User: The target is the C-terminal domain of GspB, a type II secretion system protein from Pseudomonadota, and the binder is a nanobody.

Target sequence: MRFSDLPVEVQVEIPKLQITVHAYSPVPKERLVGINDLLLREGGSVSPDLKLEQITPDGMVMTYKGYRFRRGVR

Starting nanobody: QVQLVESGGGLAQAGGSLRLSCAASGRTSSIDTVAWFRQPPGKEREFVAAGTRGTTTTYYADSVKGRFTISRDNAKNTVYLQMNSLKPEDTAVYYCAAQPKNDENFSRSDDYWGQGTQVTVSS

Modelled complex:
Amino acid sequence: MRFSDLPVEVQVEIPKLQITVHAYSPVPKERLVGINDLLLREGGSVSPDLKLEQITPDGMVMTYKGYRFRRGVR
Amino acid sequence: QVQLVESGGGLAQAGGSLRLSCAASGRTSSIDTVAWFRQPPGKEREFVAAGTRGTTTTYYADSVKGRFTISRDNAKNTVYLQMNSLKPEDTAVYYCAAQPKNDENFSRSDDYWGQGTQVTVSS
């Protein structure tokens, strides 16, 4: 599901995420995403409830309170 | 605990160069990734560059790619940011940050931060 498909009350709980770097690679250990002032690999957390599950070539998959959604780099 | 101290900031003219140092002390063997961030006047902190243990993989923000180079001296536990072709837009407080070694599916990129070093680039 895309971020825009989440319930509106869930969307407003998720803080604005500035994507500062998005590095995809076929080699998983070389993948990296910068979100605000954090650098995360797959499995890292933005906050206790907001996790970076997967880095994809055109964005990422995140989870928030049981909701799994896709997000682009913008 | 890990302590990070930045140095090498100062005043440069456009087109000039500076080299920043980030010296680490304490339990440095727990560090996986060292990154540089900067906070321009009146703006939020932004990513600049990062390098991982082993240094074969480096990452740069688009705005600095080709001008800045991250490197390390493992004997001194020091990471450098070589800044060439400086622009007034590079004016900021520069911070180094260290991410602990983390092989789980969860990681925080920046558990340790230095105090920052000012870089000012005049036109």

What does the site look like?

Model: Target strands supply V21, A23, L32 and L38 to L40. Around them lie helical E30, loop residue D37 and a loop from R41 to S45. All structures and outcomes here are computed, not measured, and numbering is sequential along each chain.

Initially, the binder's framework F37 rests against target D37 and L39, and its F47 against V21 and L39. In CDR2, T57 meets target E30, while Y59 covers A23, E30 and L32 and hydrogen-bonds to E30's backbone. In CDR3, Q99 hydrogen-bonds to the backbone of target L39.

User: Taking the starting nanobody as the template, the first candidate changes CDR3: N to V at position 105, F to L at 106 and S to D at 109. Only F106 reaches the target, grazing G43, G44 and S45. What happens?

Model: Predicted binding is about the same, so the template stays. Binder L106 lies against target L39 and L40, V105 brushes those leucines plus G44 and S45, and D109 makes no lasting contact. The added nonpolar contact brings no clear gain in this combination.

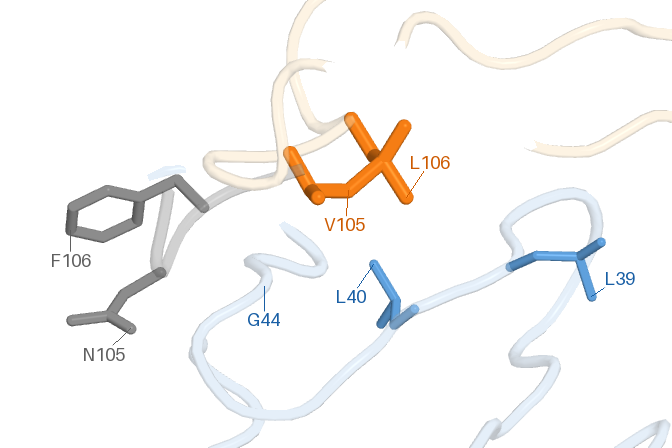
Positions 105 (N to V) and 106 (F to L) near target L39, L40 and G44, with old side chains gray, new ones orange and target residues blue. Here and below, any dashes link polar atoms that lie close in one sampled model; the text counts only contacts that most of the models share.

User: Next come Y to D at position 59, N to T at 105 and F to Y at 106. Y59 covers target A23, E30 and L32, N105 is free, and F106 skims the G43 loop.

Model: This candidate ranks worse and cannot be placed reliably on the target. Aspartate may be a poor match because it removes a broad ring and brings negative charge toward target E30, though the other substitutions could contribute.

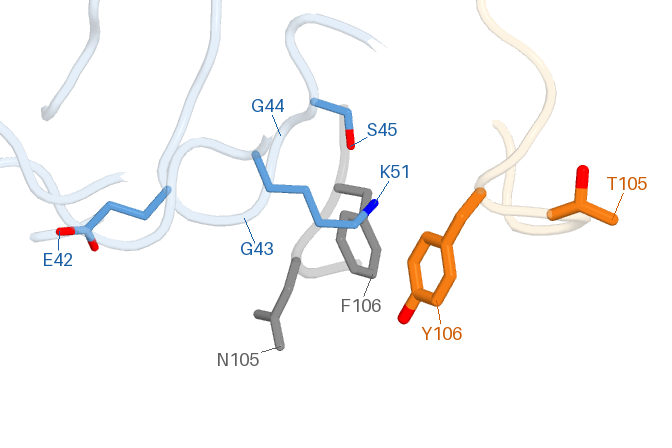
N to T at position 105 and F to Y at 106, near target E42 to S45 and K51.

User: What about Y to L at position 59, the residue over target A23, E30 and L32, with Y replacing the unengaged N at 105?

Model: The modelled interaction gets weaker, and the binding geometry is uncertain. Leucine is hydrophobic but lacks tyrosine's flat ring and hydroxyl, so nonpolar character alone may not suffice.

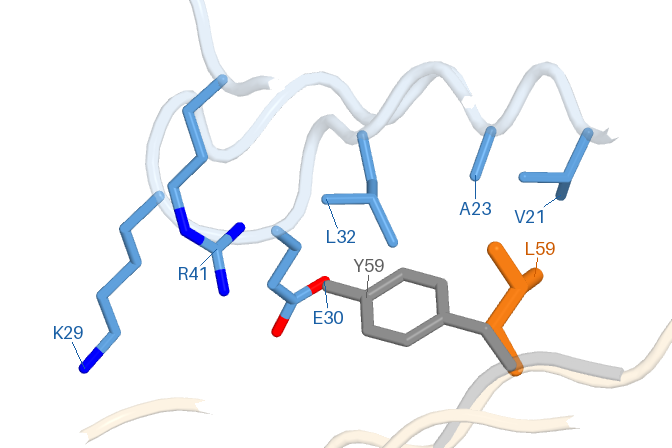
Y to L at position 59, among target A23, E30, L32 and R41.

User: And Y to V at position 59, with R to K at 108? Y59 has those same partners, and CDR3's R108 lightly touches target L39 and L40.

Model: It scores below the template, with no dependable placement. Lysine preserves the charge at 108, making the much shorter side chain at 59 the likelier cause.

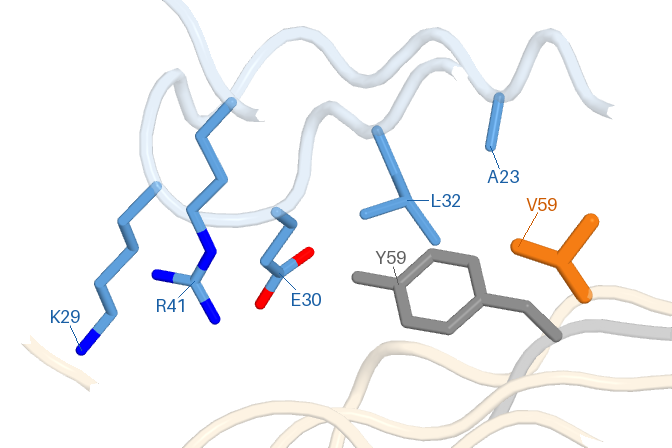
Y to V at position 59, near target A23, E30 and L32.

User: Now F to Q at position 106 and D to Y at 110. F106 grazes target G43 to S45, while D110, also in CDR3, has no regular partner.

Model: By the model, this one is less likely to bind, and where it would sit is unclear. Polar glutamine may suit the nearby target leucines poorly, but its effect cannot be separated from that of Y110.

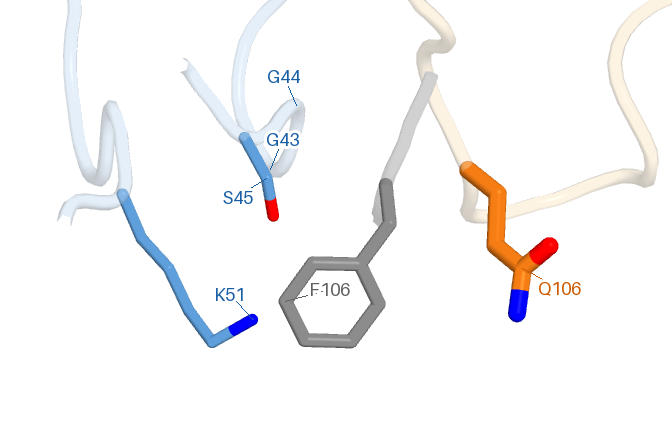
F to Q at position 106, beside target G43, G44, S45 and K51.

User: Suppose we take D to W at position 32 in CDR1, F to L at 106 and S to D at 109. D32 brushes target R41, F106 brushes the G43 loop, and S109 is free.

Model: Predicted binding is weaker, and no convincing arrangement emerges. The two CDR3 substitutions are tolerated in the first candidate, although alongside V105. That points tentatively to W32, which swaps an acid near target R41 for a bulky ring.

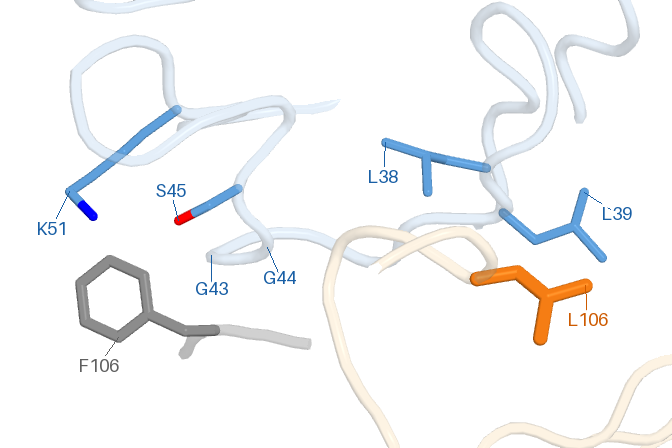
F to L at position 106, near target L38, L39 and G43 to S45.

User: How about T to I at position 33, Y to S at 59 and S to Y at 109? CDR1's T33 just reaches target R41, Y59 spans A23, E30 and L32, and S109 has no partner.

Model: The candidate ranks worse, with its position on the target unresolved. Serine retains a hydroxyl but has neither tyrosine's reach nor its surface, which plausibly matters here.

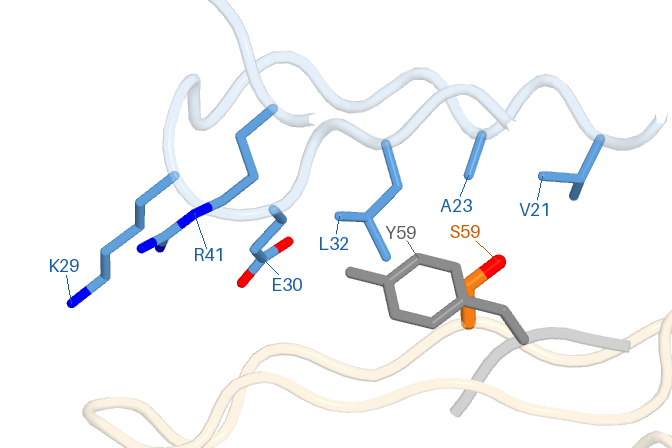
Y to S at position 59, facing target A23, E30 and L32.

User: Then we have T to L at position 33, T to V at 57 and E to L at 104. T33 grazes target R41, T57 rests on E30, and CDR3's E104 makes no lasting contact.

Model: This scores above the template and replaces it. Binder L33 lightly touches target L39 and R41, V57 keeps the E30 contact, and L104 brushes R41, E42 and G44. Binder F37 loses its contact with target D37. Removing an acid near target E42 might help, but no substitution can be credited individually.

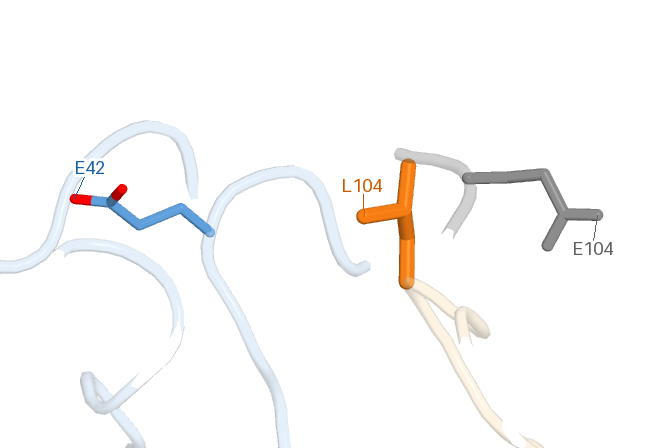
E to L at position 104, beside target E42.

User: On this template, what do Y to A at position 59 and L to I at 104 do? Y59 still covers target A23, E30 and L32, and L104 skims R41, E42 and G44.

Model: The modelled interaction gets much weaker, leaving no trustworthy geometry. Alanine probably leaves the ring's patch uncovered, and isoleucine's branching near the backbone may also disturb CDR3.

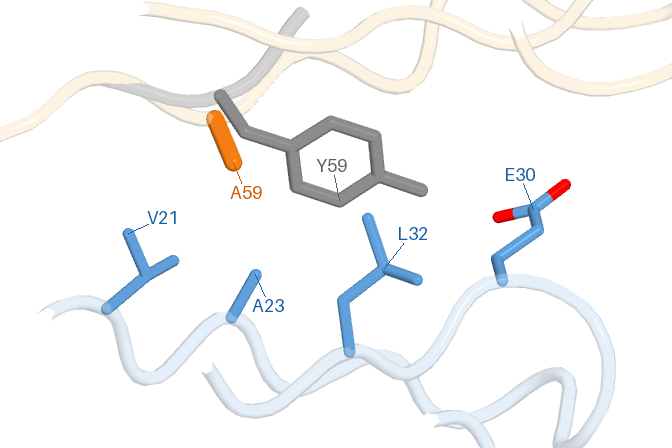
Y to A at position 59, opposite target V21, A23, E30 and L32.

User: Consider A to W at position 35 and N to E at 105. CDR1's A35 grazes target L39, and N105 now rests on G44 and hydrogen-bonds to the S45 backbone.

Model: Predicted binding is weaker, and the placement is doubtful. Tryptophan may crowd target L39, while glutamate would bring charge beside L40 and could not donate a side-chain hydrogen bond as asparagine can.

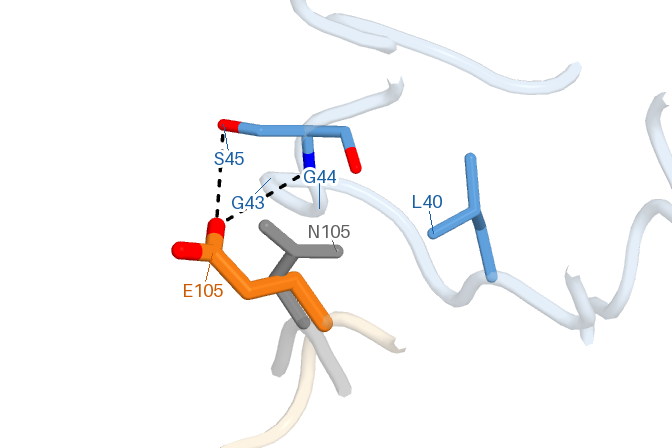
N to E at position 105, near target L40 and G43 to S45.

User: What of V to K at position 57, which lies against target E30, and D to E at 103, a CDR3 position without a partner?

Model: The ranking is essentially unchanged, and the template stays. Binder K57 lies against target E30 with no salt bridge apparent, E103 remains free, and binder L33 gains contact with target L32. An opposite charge nearby does not guarantee an ion pair.

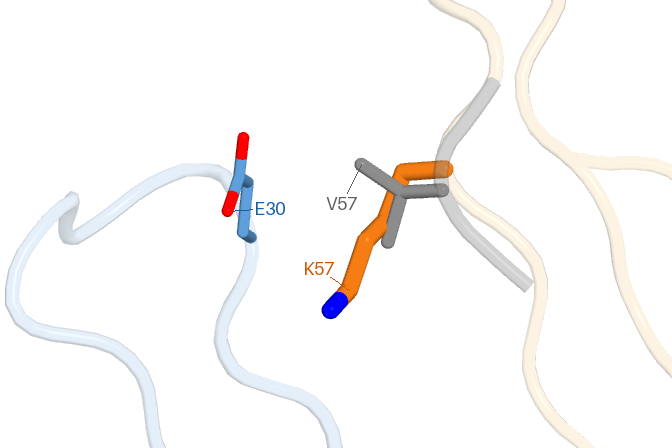
V to K at position 57, next to target E30.

User: Next are R to W at position 53 and N to V at 105. CDR2's R53 is clear of the target, while N105 meets G44 and bonds to the S45 backbone.

Model: The model finds this more likely to bind, and it becomes the template. Binder V105 gives up the hydrogen bond but nestles against target L38, L40, G44 and S45, and L104 settles more closely onto R41 and G44. W53 has no regular partner. Valine's fit against the leucines is a plausible reason, though W53 could act indirectly, and the first candidate shows no gain with V105 in another setting.

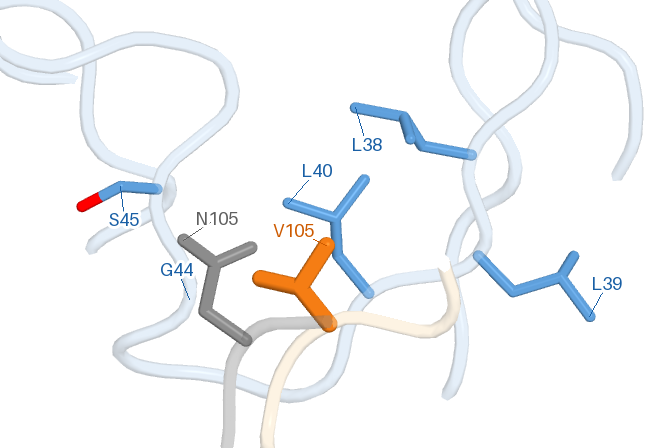
N to V at position 105, among target L38, L39, L40, G44 and S45.

User: Now take Y to E at position 59, L to R at 104 and V to I at 105. Y59 has added a hydrogen bond to target R41. L104 lies along R41, G43 and G44, pairing backbones with R41, and V105 meets L38, L40, G44 and S45.

Model: It scores far below the template, with no reliable arrangement. Like charges may be to blame, since binder E59 would face target E30 and binder R104 would approach target R41. The tyrosine ring is also gone.

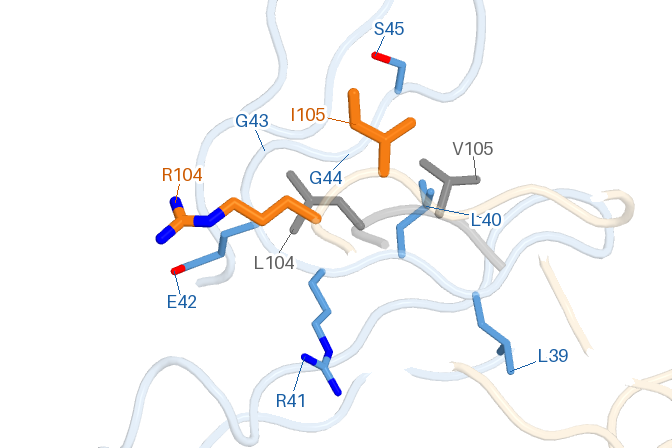
L to R at position 104 and V to I at 105, along target L39 to S45.

User: What about Q to L at position 99 and F to L at 106? Q99 by now has no lasting contact, while F106 rests on target L39 and shares a backbone hydrogen bond with it.

Model: Predicted binding is much stronger, making this the template. Binder L106 keeps both interactions with target L39, and L99 just reaches R41. The contacts hardly explain so large a gain. The leucines may help CDR3 sit better, but their contributions are not separated.

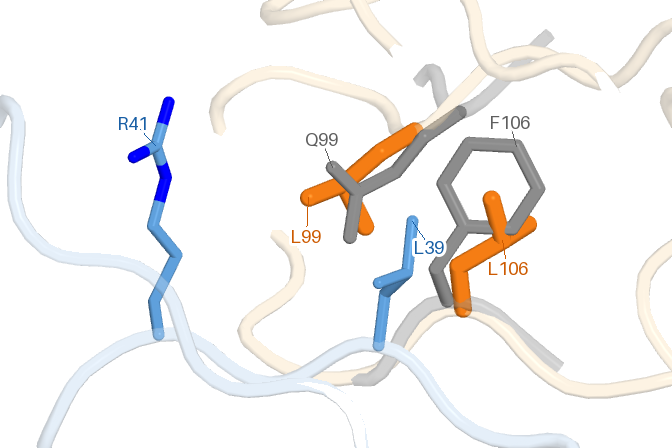
Q to L at position 99 and F to L at 106, near target L39 and R41.

User: And L to Y at position 33 alone? Binder L33 currently leans on target L32.

Model: The candidate ranks far worse. Binder Y33 hydrogen-bonds to the backbones of target K29 and E30 and lies against E30 and L32, while L99 moves closer to R41. However, binder Y59 loses its L32 contact and its hydrogen bond to R41. The new ring seems to compete with Y59, at a cost the added bonds do not repay.

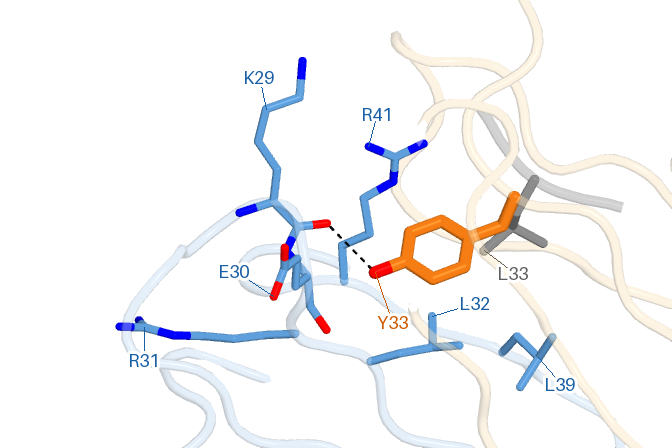
L to Y at position 33, among target K29, E30, L32 and R41.

User: What does V to I at position 34 do? This CDR1 valine has no target partner.

Model: It scores about level with the template, which stays. I34 also remains off the interface, so the extra carbon is apparently tolerated without helping.

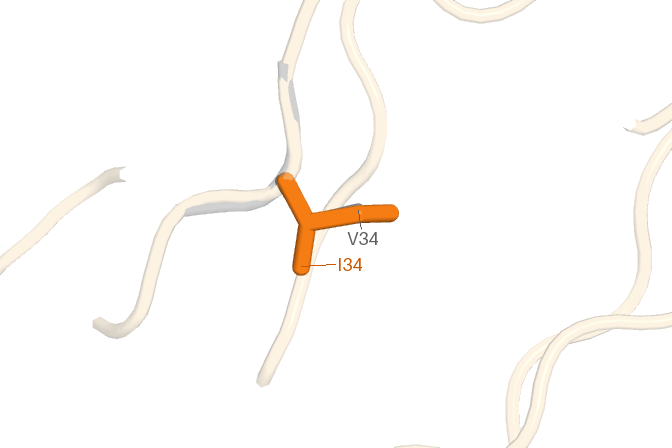
V to I at position 34, with no target residue close enough to show.

User: And L to V at position 99, where the leucine grazes target R41?

Model: The modelled interaction gets weaker. Binder V99 loses touch with the target, and binder L33 loses target L32, although binder R108 gains a salt bridge to target D37. Leucine's length may support the surrounding packing more than its light contact suggests.

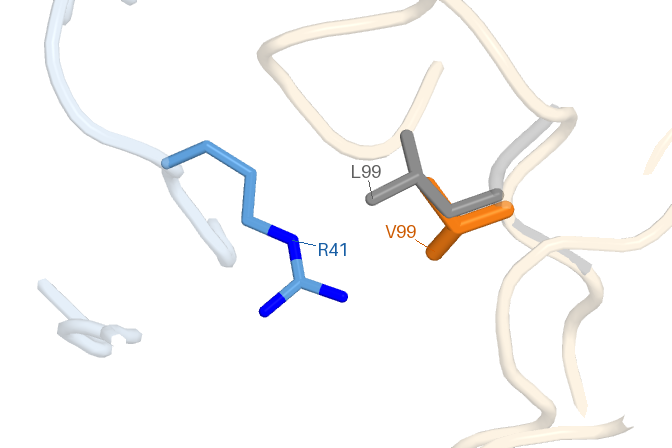
L to V at position 99, near target R41.

User: Then come V to F at position 105, S to Q at 107 and R to G at 108. V105 sits against target L38, L40, G44 and S45, S107 brushes L38, and R108 brushes D37.

Model: By the model, this is far less likely to bind. Binder F105 retains only target L40, Q107 rests on L38, and G108 loses contact. The ring may be too large for valine's niche, and glycine may loosen CDR3.

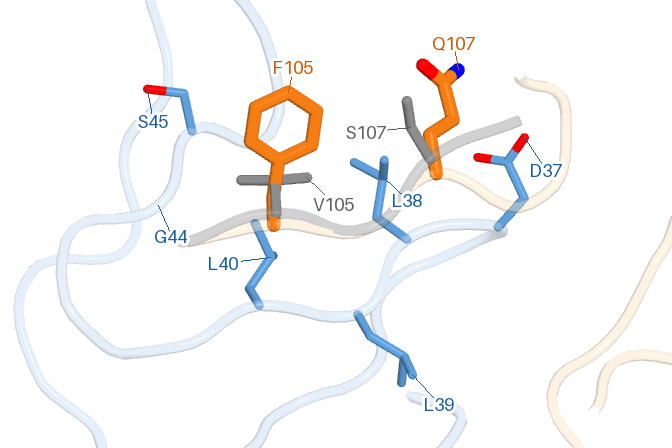
V to F at position 105 and S to Q at 107, near target D37 to L40, G44 and S45.

User: What happens with D to G at position 111, a CDR3 residue without a target partner?

Model: Predicted binding is stronger, and the substitution joins the template. G111 does not engage the target either, so contacts offer no explanation. Lost charge or added backbone freedom might be responsible.

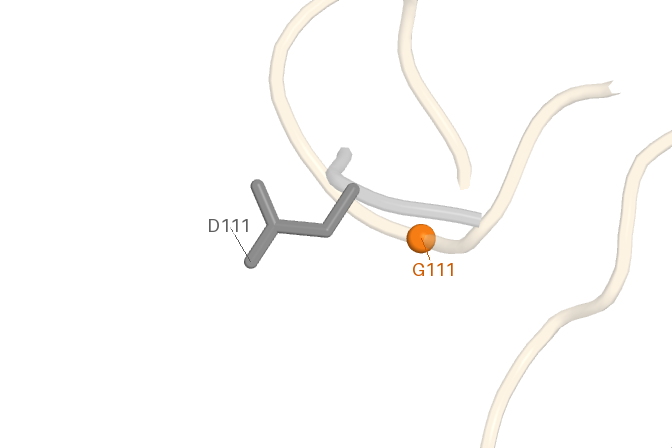
D to G at position 111, with no target residue near enough to draw.

User: Which design comes out best overall?

Model: That last candidate, which ranks far better than the start and has a confidently predicted interface. It carries L33, W53, V57, L99, L104, V105, L106 and G111.

Final nanobody: QVQLVESGGGLAQAGGSLRLSCAASGRTSSIDLVAWFRQPPGKEREFVAAGTWGTTVTYYADSVKGRFTISRDNAKNTVYLQMNSLKPEDTAVYYCAALPKNDLVLSRSDGYWGQGTQVTVSS

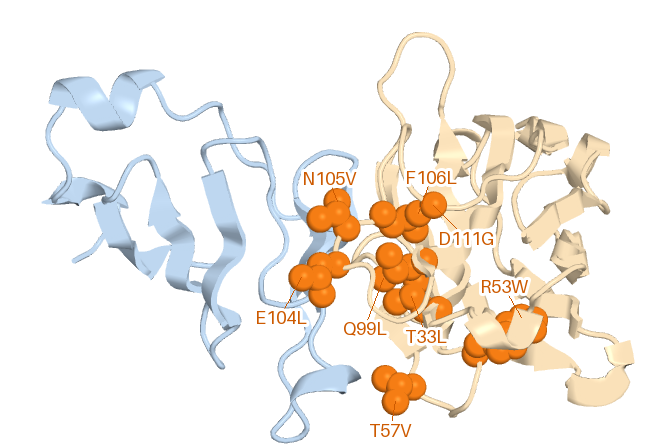
The final complex, with the target pale blue, the binder pale orange and side chains that differ from the start as orange spheres.

User: So what does this target want from a binder?

Model: The predictions favor tyrosine at binder position 59, covering target A23, E30 and L32 and hydrogen-bonding to R41 and the E30 backbone. Every candidate replacing it ranks worse, though each carries other substitutions too. Nearby, binder L33 meets target L32, D32 forms a salt bridge with R41, and position 57 accepts valine or lysine against E30. Framework F37 and F47 cover target L39, with F47 also reaching V21.

In CDR3, they favor medium-sized aliphatic side chains. Binder L104 and L106 form backbone hydrogen bonds with target R41 and L39 respectively, and V105 fits against L38, L40 and G44. Leucine is preferred to valine at 99, and glycine to aspartate at 111.

The clearest things to avoid are tyrosine at 33, shortening L99 and losing Y59. On less direct evidence, the predictions also disfavor tryptophan at 32 or 35, arginine at 104, an acid or large ring at 105, and glutamine at 106. New hydrogen bonds and salt bridges appear to be a poor trade when they disturb the existing packing.